The target is a bacterial SGNH hydrolase-type esterase domain-containing protein, possibly just one domain of it.

Target sequence: MLYNGRGINDIGKGVTPENIVDNLYKIVKELKEHNIKPFIFSILYLSEKFDSWEKNNKSVKIVNEKIRNMCEKNSIQYIELNKVFSNNGKLRNEYCNDDGVHLNGMGYKKWSEKILPIIENEIYE

Starting minibinder, 91 residues: MEKFKVIKREDGSVIAALLFDDEYFLLAEYDKNKNVKKITLINLKTFEIEEFSGEDPFNPKKYKAKSMEEIIEYVKKNGGKLEEVLKEALQ

In silico complex, binder last:
């Protein structure tokens, strides 16, 4: 199982979208070679509470599109979180701390609710 | 790398562990009716622990462990065998 929590940090450090996706692809290949089924989550947008949210969210959109395309090309399940967590290309304020980037308790509760179906599939071993 | 493990308890409740960003360890507890009962978020770099109730997630209990050993004991006490995920991440 793979969660792409490092993507926003890489964007902040100026790593190109192509390198972010290439590094993710290398991880996915390693998991598949070991018969581990990968699941890839979209990078969450920043909230408007984060000072440079607009510039960073343009990059998030580009990176997520490239991640989605990579997942489709390689038959990997892609889980689009921003349909739930975001509105108008911004993380909803109800789900994040005052920094506009980290989830609060409501955010983690909602996230846990969205991963429950995946968890249930793992339980029936 | 993100790691994930799940345990179903005898009463039908579920507890899951997720390690992400090599920094955060999350425990999610679900009751037998699949409601989120409790979420524990542990920052492995700062040792900060937040416990969020599924019924009142805006008012977490916050505290800070003194050491990684305390975190491992906390996970052992509250997560069953899920401390194995944490120990692997610390290698």
């Amino acid at each position: 199982m793979l969660y792409n929590g490092r993507g926003i940090n890489d964007i902040g450090k100026g790593v190109t979208p192509e390198n972010i996706v290439d590094n993710l692809y290398k991880i996915v290949k390693e998991l598949k070679e070991h018969n581990i089924k990968p699941f890839i989550f979209s990078i969450l947008y920043l909230s408007e509470k984060f000072d440079s949210w607009e510039k960073n969210n343009k990059s998030v959109k580009i990176v997520n599109e490239k991640i989605r395309n990579m997942c489709e090309k390689n038959s990997i399940q892609y889980i689009e979180l921003n349909k739930v967590f975001s509105n108008n290309g911004k993380l909803r304020n109800e789900y994040c701390n005052d920094d506009g980037v980290h989830l609060n308790g409501m955010g983690y509760k909602k996230w846990s609710e969205k991963i429950l179906p995946i968890i249930e599939n793992e339980i029936y071993e | 790398m993100e790691k994930f493990k799940v345990i179903k308890r005898e009463d039908g409740s579920v507890i899951a562990a997720l390690l992400f960003d090599d920094e955060y360890f999350l425990l999610a507890e679900y009751d037998k009716n699949k409601n989120v009962k409790k979420i524990t978020l542990i920052n492995l770099k700062t040792f900060e622990i937040e416990e969020f109730s599924g019924e009142d997630p805006f008012n977490p209990k916050k505290y800070k462990a003194k050491s990684m050993e305390e975190i491992i004991e906390y996970v052992k006490k509250n997560g069953g065998k899920l401390e194995e995920v944490l120990k692997e991440a610390l290698q």

The site centers on the target's helical stretch from G105 to E122, along with the tail that follows and residues near the N-terminus. All structures and effects described here come from a structure prediction model rather than measurement, so real binding may differ. Each mutant is made from and compared with the reference, the best design so far, which is initially the starting sequence.

## Mutant 1: K8R/D21S

Binder strand residue K8 has no stable contact, while loop residue D21 touches target G5 and hydrogen-bonds to the target's R6 backbone. Is predicted binding with K8R/D21S tighter, looser, or the same?

Result: Looser, and the reference stays. No reliable pose emerges. Losing the aspartate's hydrogen bond may matter, but the swaps are not tested separately.

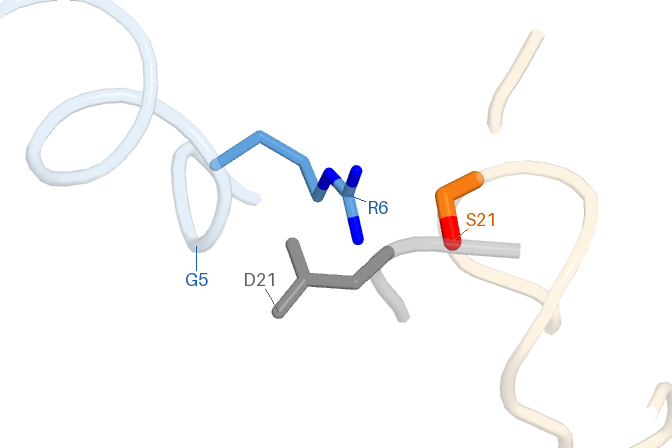
D21S near target G5 and R6, with the old side chain gray, the new one orange and target residues blue. Each close-up shows one of several predicted models, with close polar atoms joined by dashes; the discussion ignores those that don't recur across predictions.

## Mutant 2: A28K

A28, on the binder's third strand, grazes target S112. Does A28K send modelled binding up, down, or leave it flat?

Result: Sharply down, and the swap is dropped. The binder cannot be placed confidently, perhaps because a long, charged lysine fits poorly against the helix.

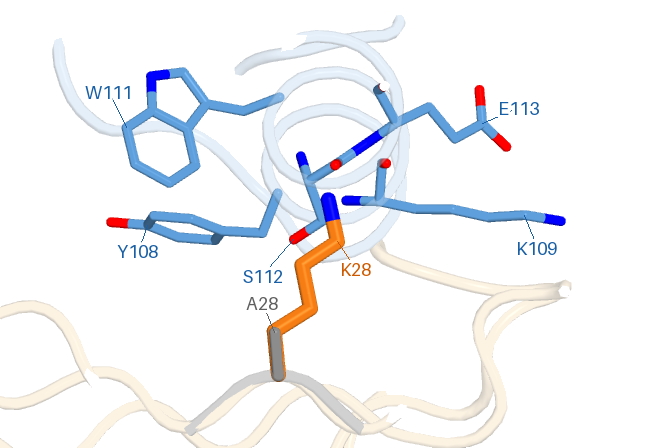
A28K laid onto the earlier pose, near target Y108, K109, W111 and S112.

## Mutant 3: F4T

F4, on the binder's first strand, rests against target M1, I119 and E122. True or false: F4T and the reference are predicted to bind about equally?

Result: True, so F4 stays. Threonine only brushes target F39, but binder D22 gains a salt bridge with target R6, possibly offsetting the lost packing.

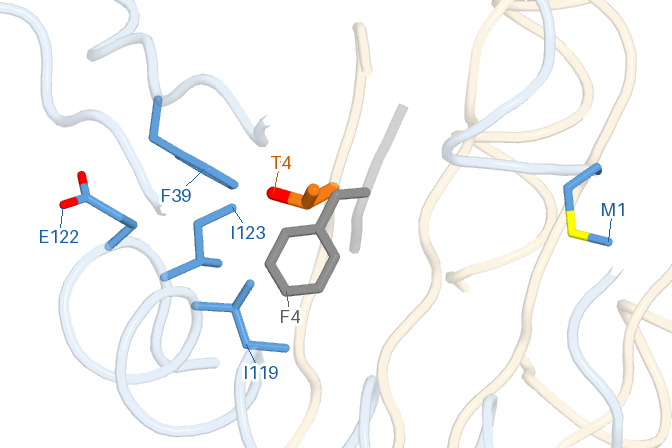
F4T with target M1, F39, I119 and E122.

## Mutant 4: A28Q

Binder A28 offers target S112 only a methyl group. What does A28Q do to the predicted strength of the complex?

Result: It strengthens it, and this mutant becomes the reference. Glutamine lies against target S112 and hydrogen-bonds to it, while binder V36 also gains contact there. A longer, uncharged side chain probably fills space that alanine leaves open.

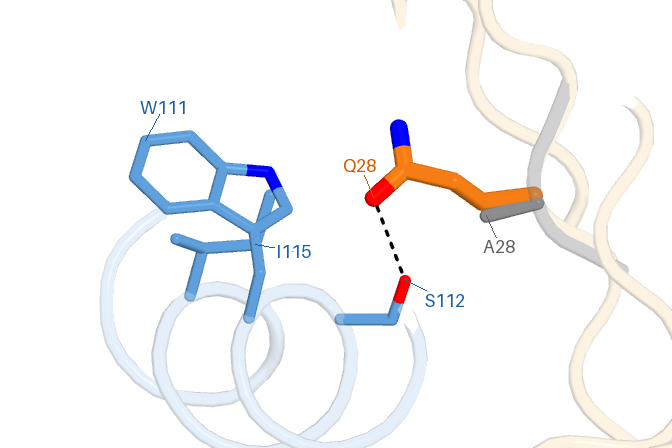
A28Q beside target W111, S112 and I115.

## Mutant 5: Y30F/K87E

Y30, on the binder's third strand, touches target S112 and L116 and hydrogen-bonds to the S112 backbone. Binder helix residue K87 has no lasting contact. Is Y30F/K87E neutral for computed binding?

Result: Yes, and neither swap is kept. Phenylalanine loses the hydrogen bond but retains both packing partners, and E87 stays uninvolved. This suggests that the ring matters more than its hydroxyl.

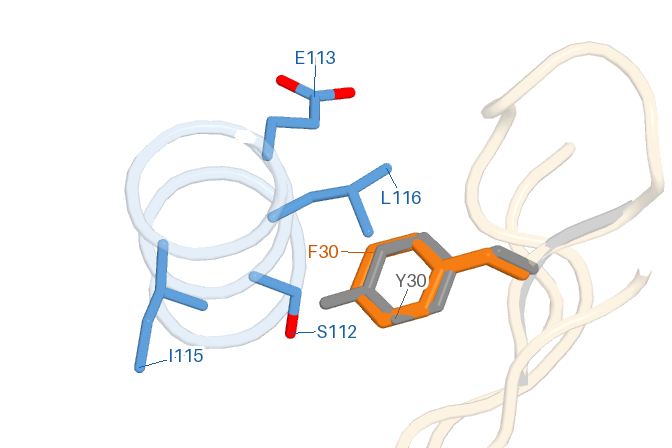
Y30F beside target S112 and L116.

## Mutant 6: F58N

Binder loop residue F58 leans on target M106. Is binding with F58N expected to be tighter, looser, or the same?

Result: Tighter, and F58N joins the reference. Asparagine still touches target M106 and adds hydrogen bonds to the target backbone at G105 and M106. Its amide probably satisfies backbone groups left exposed where the helix begins.

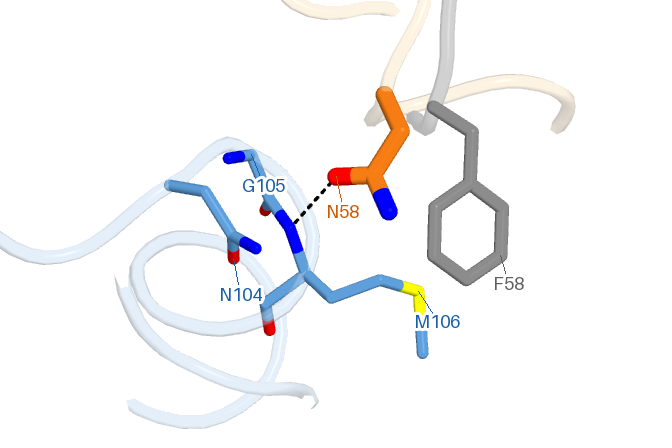
F58N with target N104, G105 and M106.

## Mutant 7: Y30L

Binder Y30 spans target S112 and L116. Up, down, or flat: where does Y30L take predicted binding?

Result: Down, so tyrosine stays. Leucine keeps target L116 but loses S112, and binder V6 parts from target I119 and I123. A branched side chain apparently cannot replace the flat ring.

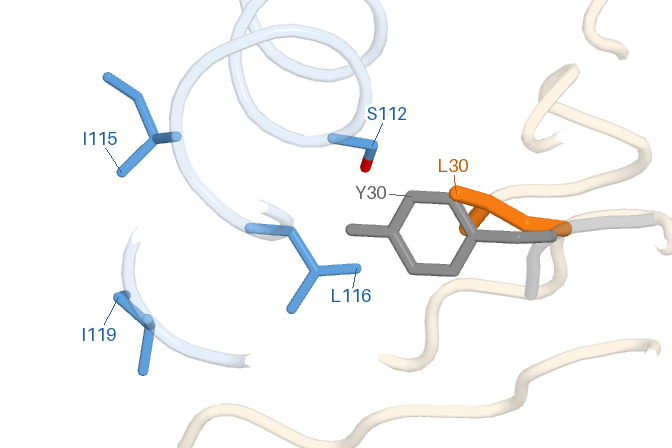
Y30L with target S112, L116 and I119.

## Mutant 8: L41F/F52M

L41 and F52, on the binder's fourth and fifth strands, both meet target Y108, and F52 also meets target G105. True or false: L41F/F52M roughly matches the reference in modelled binding?

Result: False; it does worse and is discarded. F41 only skims target Y108 and M52 only skims G105, while binder L26 shifts from target Y108 to W111. Poorer packing around Y108 is a likely cause, though neither swap can be singled out.

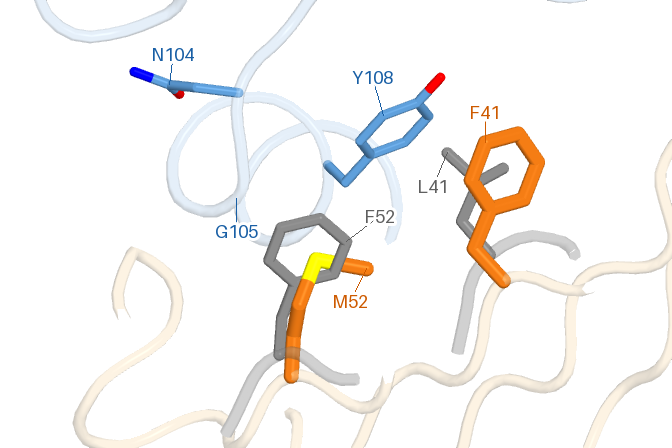
L41F/F52M near target G105 and Y108.

## Mutant 9: K8R/F20L/Q28I

Binder K8 grazes target I123, loop residue F20 touches target Y3, and Q28 hydrogen-bonds to target S112. What does K8R/F20L/Q28I do to the computed strength of the complex?

Result: It strengthens it, and all three swaps carry forward. R8 hydrogen-bonds to target Y124, I28 nestles against target W111 and S112, and L20 has no steady partner. Nonpolar packing and arginine's reach may both help, but their shares are unknown.

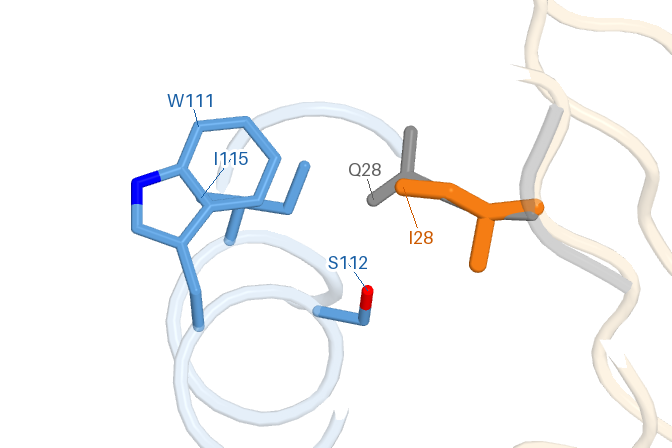
Q28I beside target W111, S112 and I115.

## Mutant 10: Y30H

Binder Y30 now touches target I119 as well as S112 and L116. Is Y30H neutral for predicted binding?

Result: No, it is detrimental and is dropped. Histidine hydrogen-bonds to target S112 but packs only against L116, and binder I28 loses target W111. The smaller, more polar ring probably covers this patch less well.

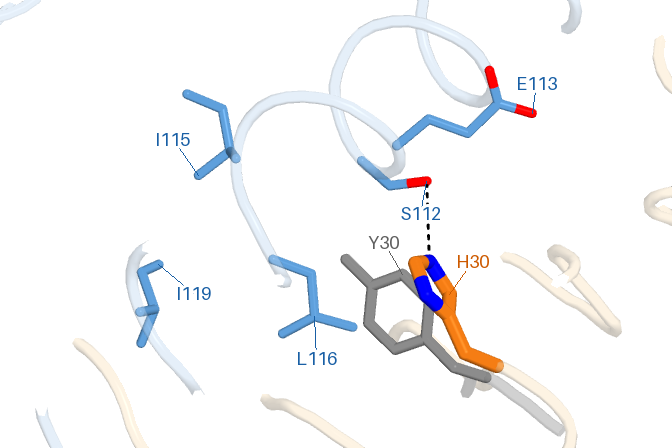
Y30H with target S112, L116 and I119.

## Mutant 11: E2V/Y30I/P57Y

In the binder's loops, E2 touches target L2, and P57 touches target G105 and M106. Binder Y30 covers target S112, L116 and I119. Does E2V/Y30I/P57Y make modelled binding tighter, looser, or the same?

Result: Looser, and the reference stands. V2 and Y57 keep the old partners, with Y57 adding target K109, but I30 retains only L116. Losing the ring at position 30 is a plausible cause, given Y30L, although it is not isolated here.

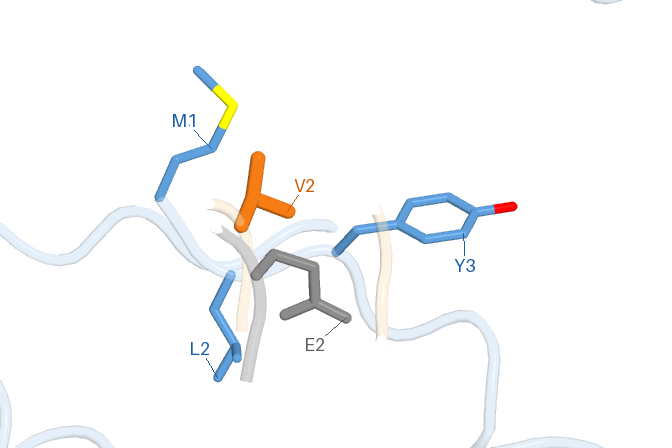
E2V near target M1, L2 and Y3.

## Mutant 12: L20V

Binder loop residue L20 makes no consistent contact with the target. Is expected binding up, down, or flat with L20V?

Result: Down, so leucine stays. Valine finds no steady partner either, and the contacts do not explain the decline.

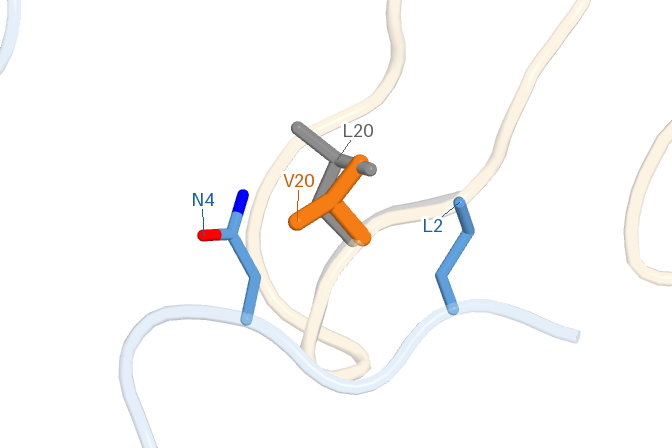
L20V near target L2 and N4.

## Mutant 13: L18F

L18, on the binder's second strand, sits against target I115. True or false: L18F leaves predicted binding about unchanged?

Result: True, and it is not adopted. Phenylalanine reaches target W111, I115 and I119, while binder Y30 loses I119. The larger ring may redistribute packing without improving it.

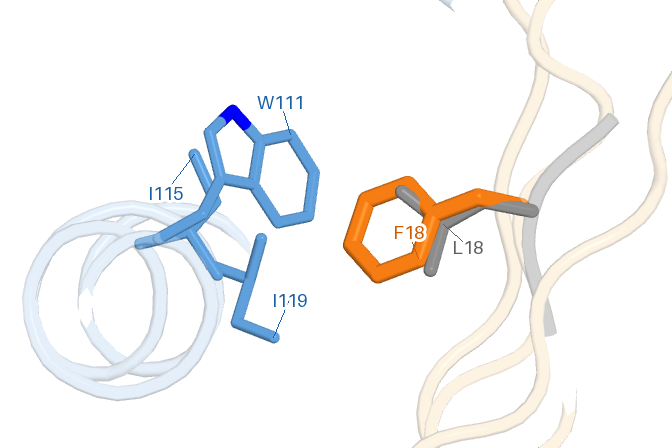
L18F with target W111, I115 and I119.

## Mutant 14: L26I/V36D

Binder strand residue L26 touches target W111, and loop residue V36 touches target K109 and S112. What does L26I/V36D do to the modelled strength of the complex?

Result: It weakens it greatly, and both swaps are dropped. No dependable pose remains. Burying aspartate's charge could be costly, as could isoleucine's different branching.

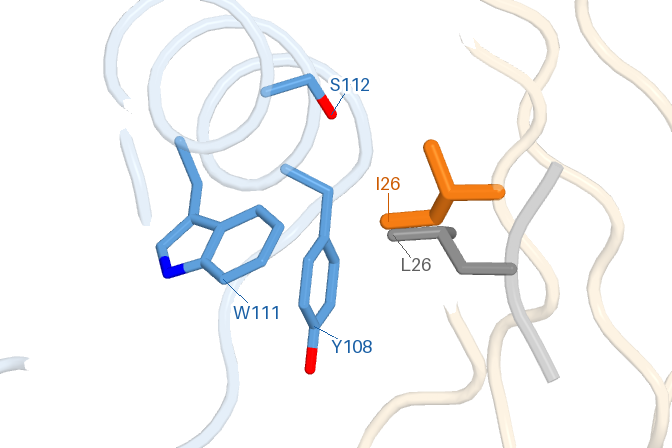
L26I near target Y108, W111 and S112.

## Mutant 15: E2D/I28A/K34E

Binder E2 meets target L2, and I28 meets target W111 and S112. Binder loop residue K34 touches target L116 and forms a salt bridge with E120. Is E2D/I28A/K34E neutral for computed binding?

Result: No, it is harmful, and the reference stays. D2 loses its contact, A28 scarcely reaches target S112, and E34 puts a negative charge near target E120. Lost packing and repulsion probably both contribute.

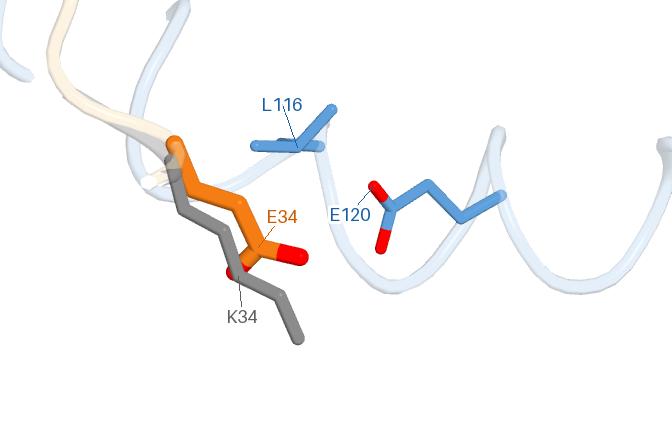
K34E beside target L116 and E120.

## Mutant 16: V6A/A16L

V6, on the binder's first strand, touches target I119 and I123, while A16, on its second, just reaches I119. Is predicted binding with V6A/A16L tighter, looser, or the same?

Result: Tighter, and the pair enters the reference. L16 takes over packing against target I119, A6 keeps I123, and binder A6 and R8 form backbone-to-backbone hydrogen bonds with target Y124. Shifting bulk between the strands may let the target's tail lie closer.

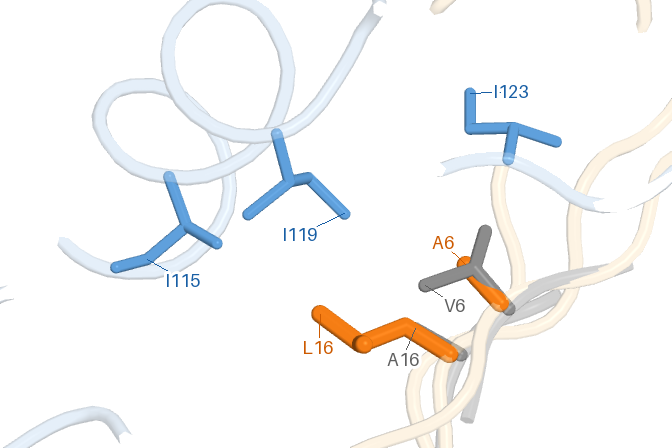
V6A/A16L with target I115, I119 and I123.

## Mutant 17: M1L/L20E

In this reference, binder loop residues M1 and L20 touch target I36 and W111, respectively. Up, down, or flat: how does M1L/L20E affect modelled binding?

Result: Flat, and neither swap is kept. L1 settles on target L31, while E20 brushes target N4 and Y108. These loops may be flexible enough to absorb the changes.

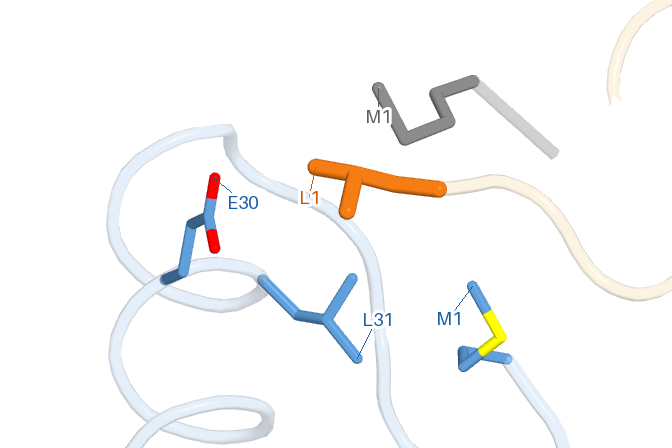
M1L near target M1, E30 and L31, with the old binder laid onto the new pose.

## Mutant 18: R8H

Binder R8 now forms salt bridges with target E120 and E125, besides its backbone bond to Y124. True or false: R8H is expected to bind about as well as the reference?

Result: False; it fares worse, so arginine stays. Histidine only grazes target I123, and binder A6 loses its bond to target Y124. Shorter and mostly uncharged, histidine probably cannot hold the acidic tail.

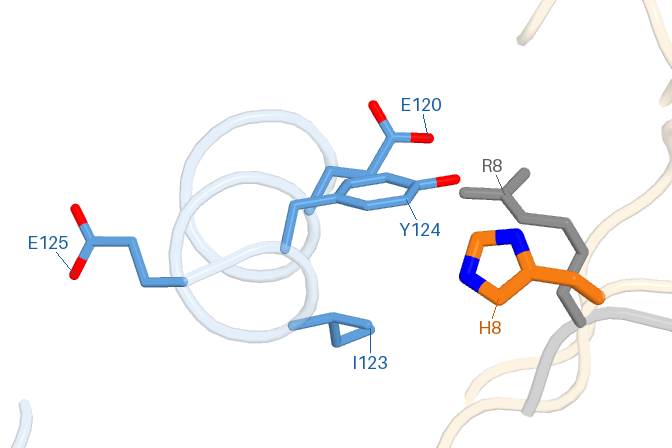
R8H with target E120, I123, Y124 and E125.

## Mutant 19: L18I/V36E/F52S

Binder L18 contacts target L2 and W111, V36 contacts target K109 and S112, and F52 contacts target G105 and Y108. What does L18I/V36E/F52S do to the predicted strength of the complex?

Result: It weakens it severely, and the mutant is discarded. Its placement is too uncertain to show contacts. An acid at position 36 again accompanies a large loss, but removing the F52 ring or reshaping L18 could also be responsible.

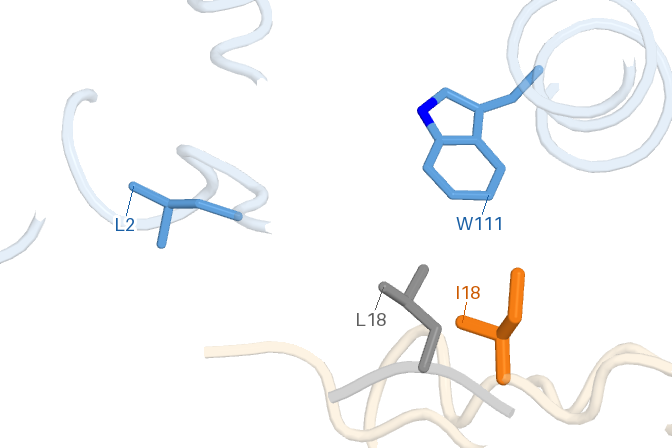
L18I near target L2 and W111.

## What this target wants

The best design is mutant 16, which carries V6A/K8R/A16L/F20L/A28I/F58N. It has a confidently modelled interface and is predicted to bind far better than the start.

Final sequence: MEKFKAIRREDGSVILALLLDDEYFLLIEYDKNKNVKKITLINLKTFEIEEFSGEDPNNPKKYKAKSMEEIIEYVKKNGGKLEEVLKEALQ

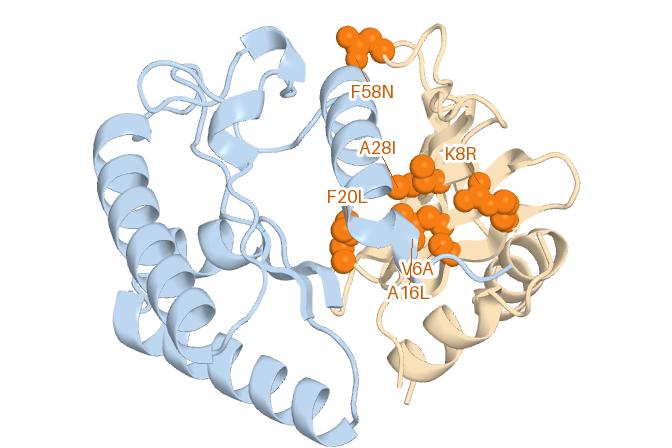
The final complex, with the target pale blue, the binder pale orange and side chains that differ from the start as orange spheres.

The predictions favor a largely nonpolar sheet laid along the target's helical stretch. Binder position 28, facing target S112, does best with an uncharged side chain larger than alanine, either glutamine or isoleucine. Position 30 prefers tyrosine or phenylalanine over target S112 and L116. Binder L26, L41 and F52 surround target Y108, and a small residue at position 6 paired with leucine at 16 suits target I119 and the tail.

At the ends of the site, the predictions favor polar partners: binder N58 for the target backbone at G105 and M106, and binder K34 and R8 for the acidic patch of target E120 and E125. They disfavor lysine at 28, leucine or histidine at 30, histidine at 8 and, for unclear reasons, valine at 20. Acids at 34 or 36 and loss of the ring at 52 also look worth avoiding, though that evidence comes only from combined swaps.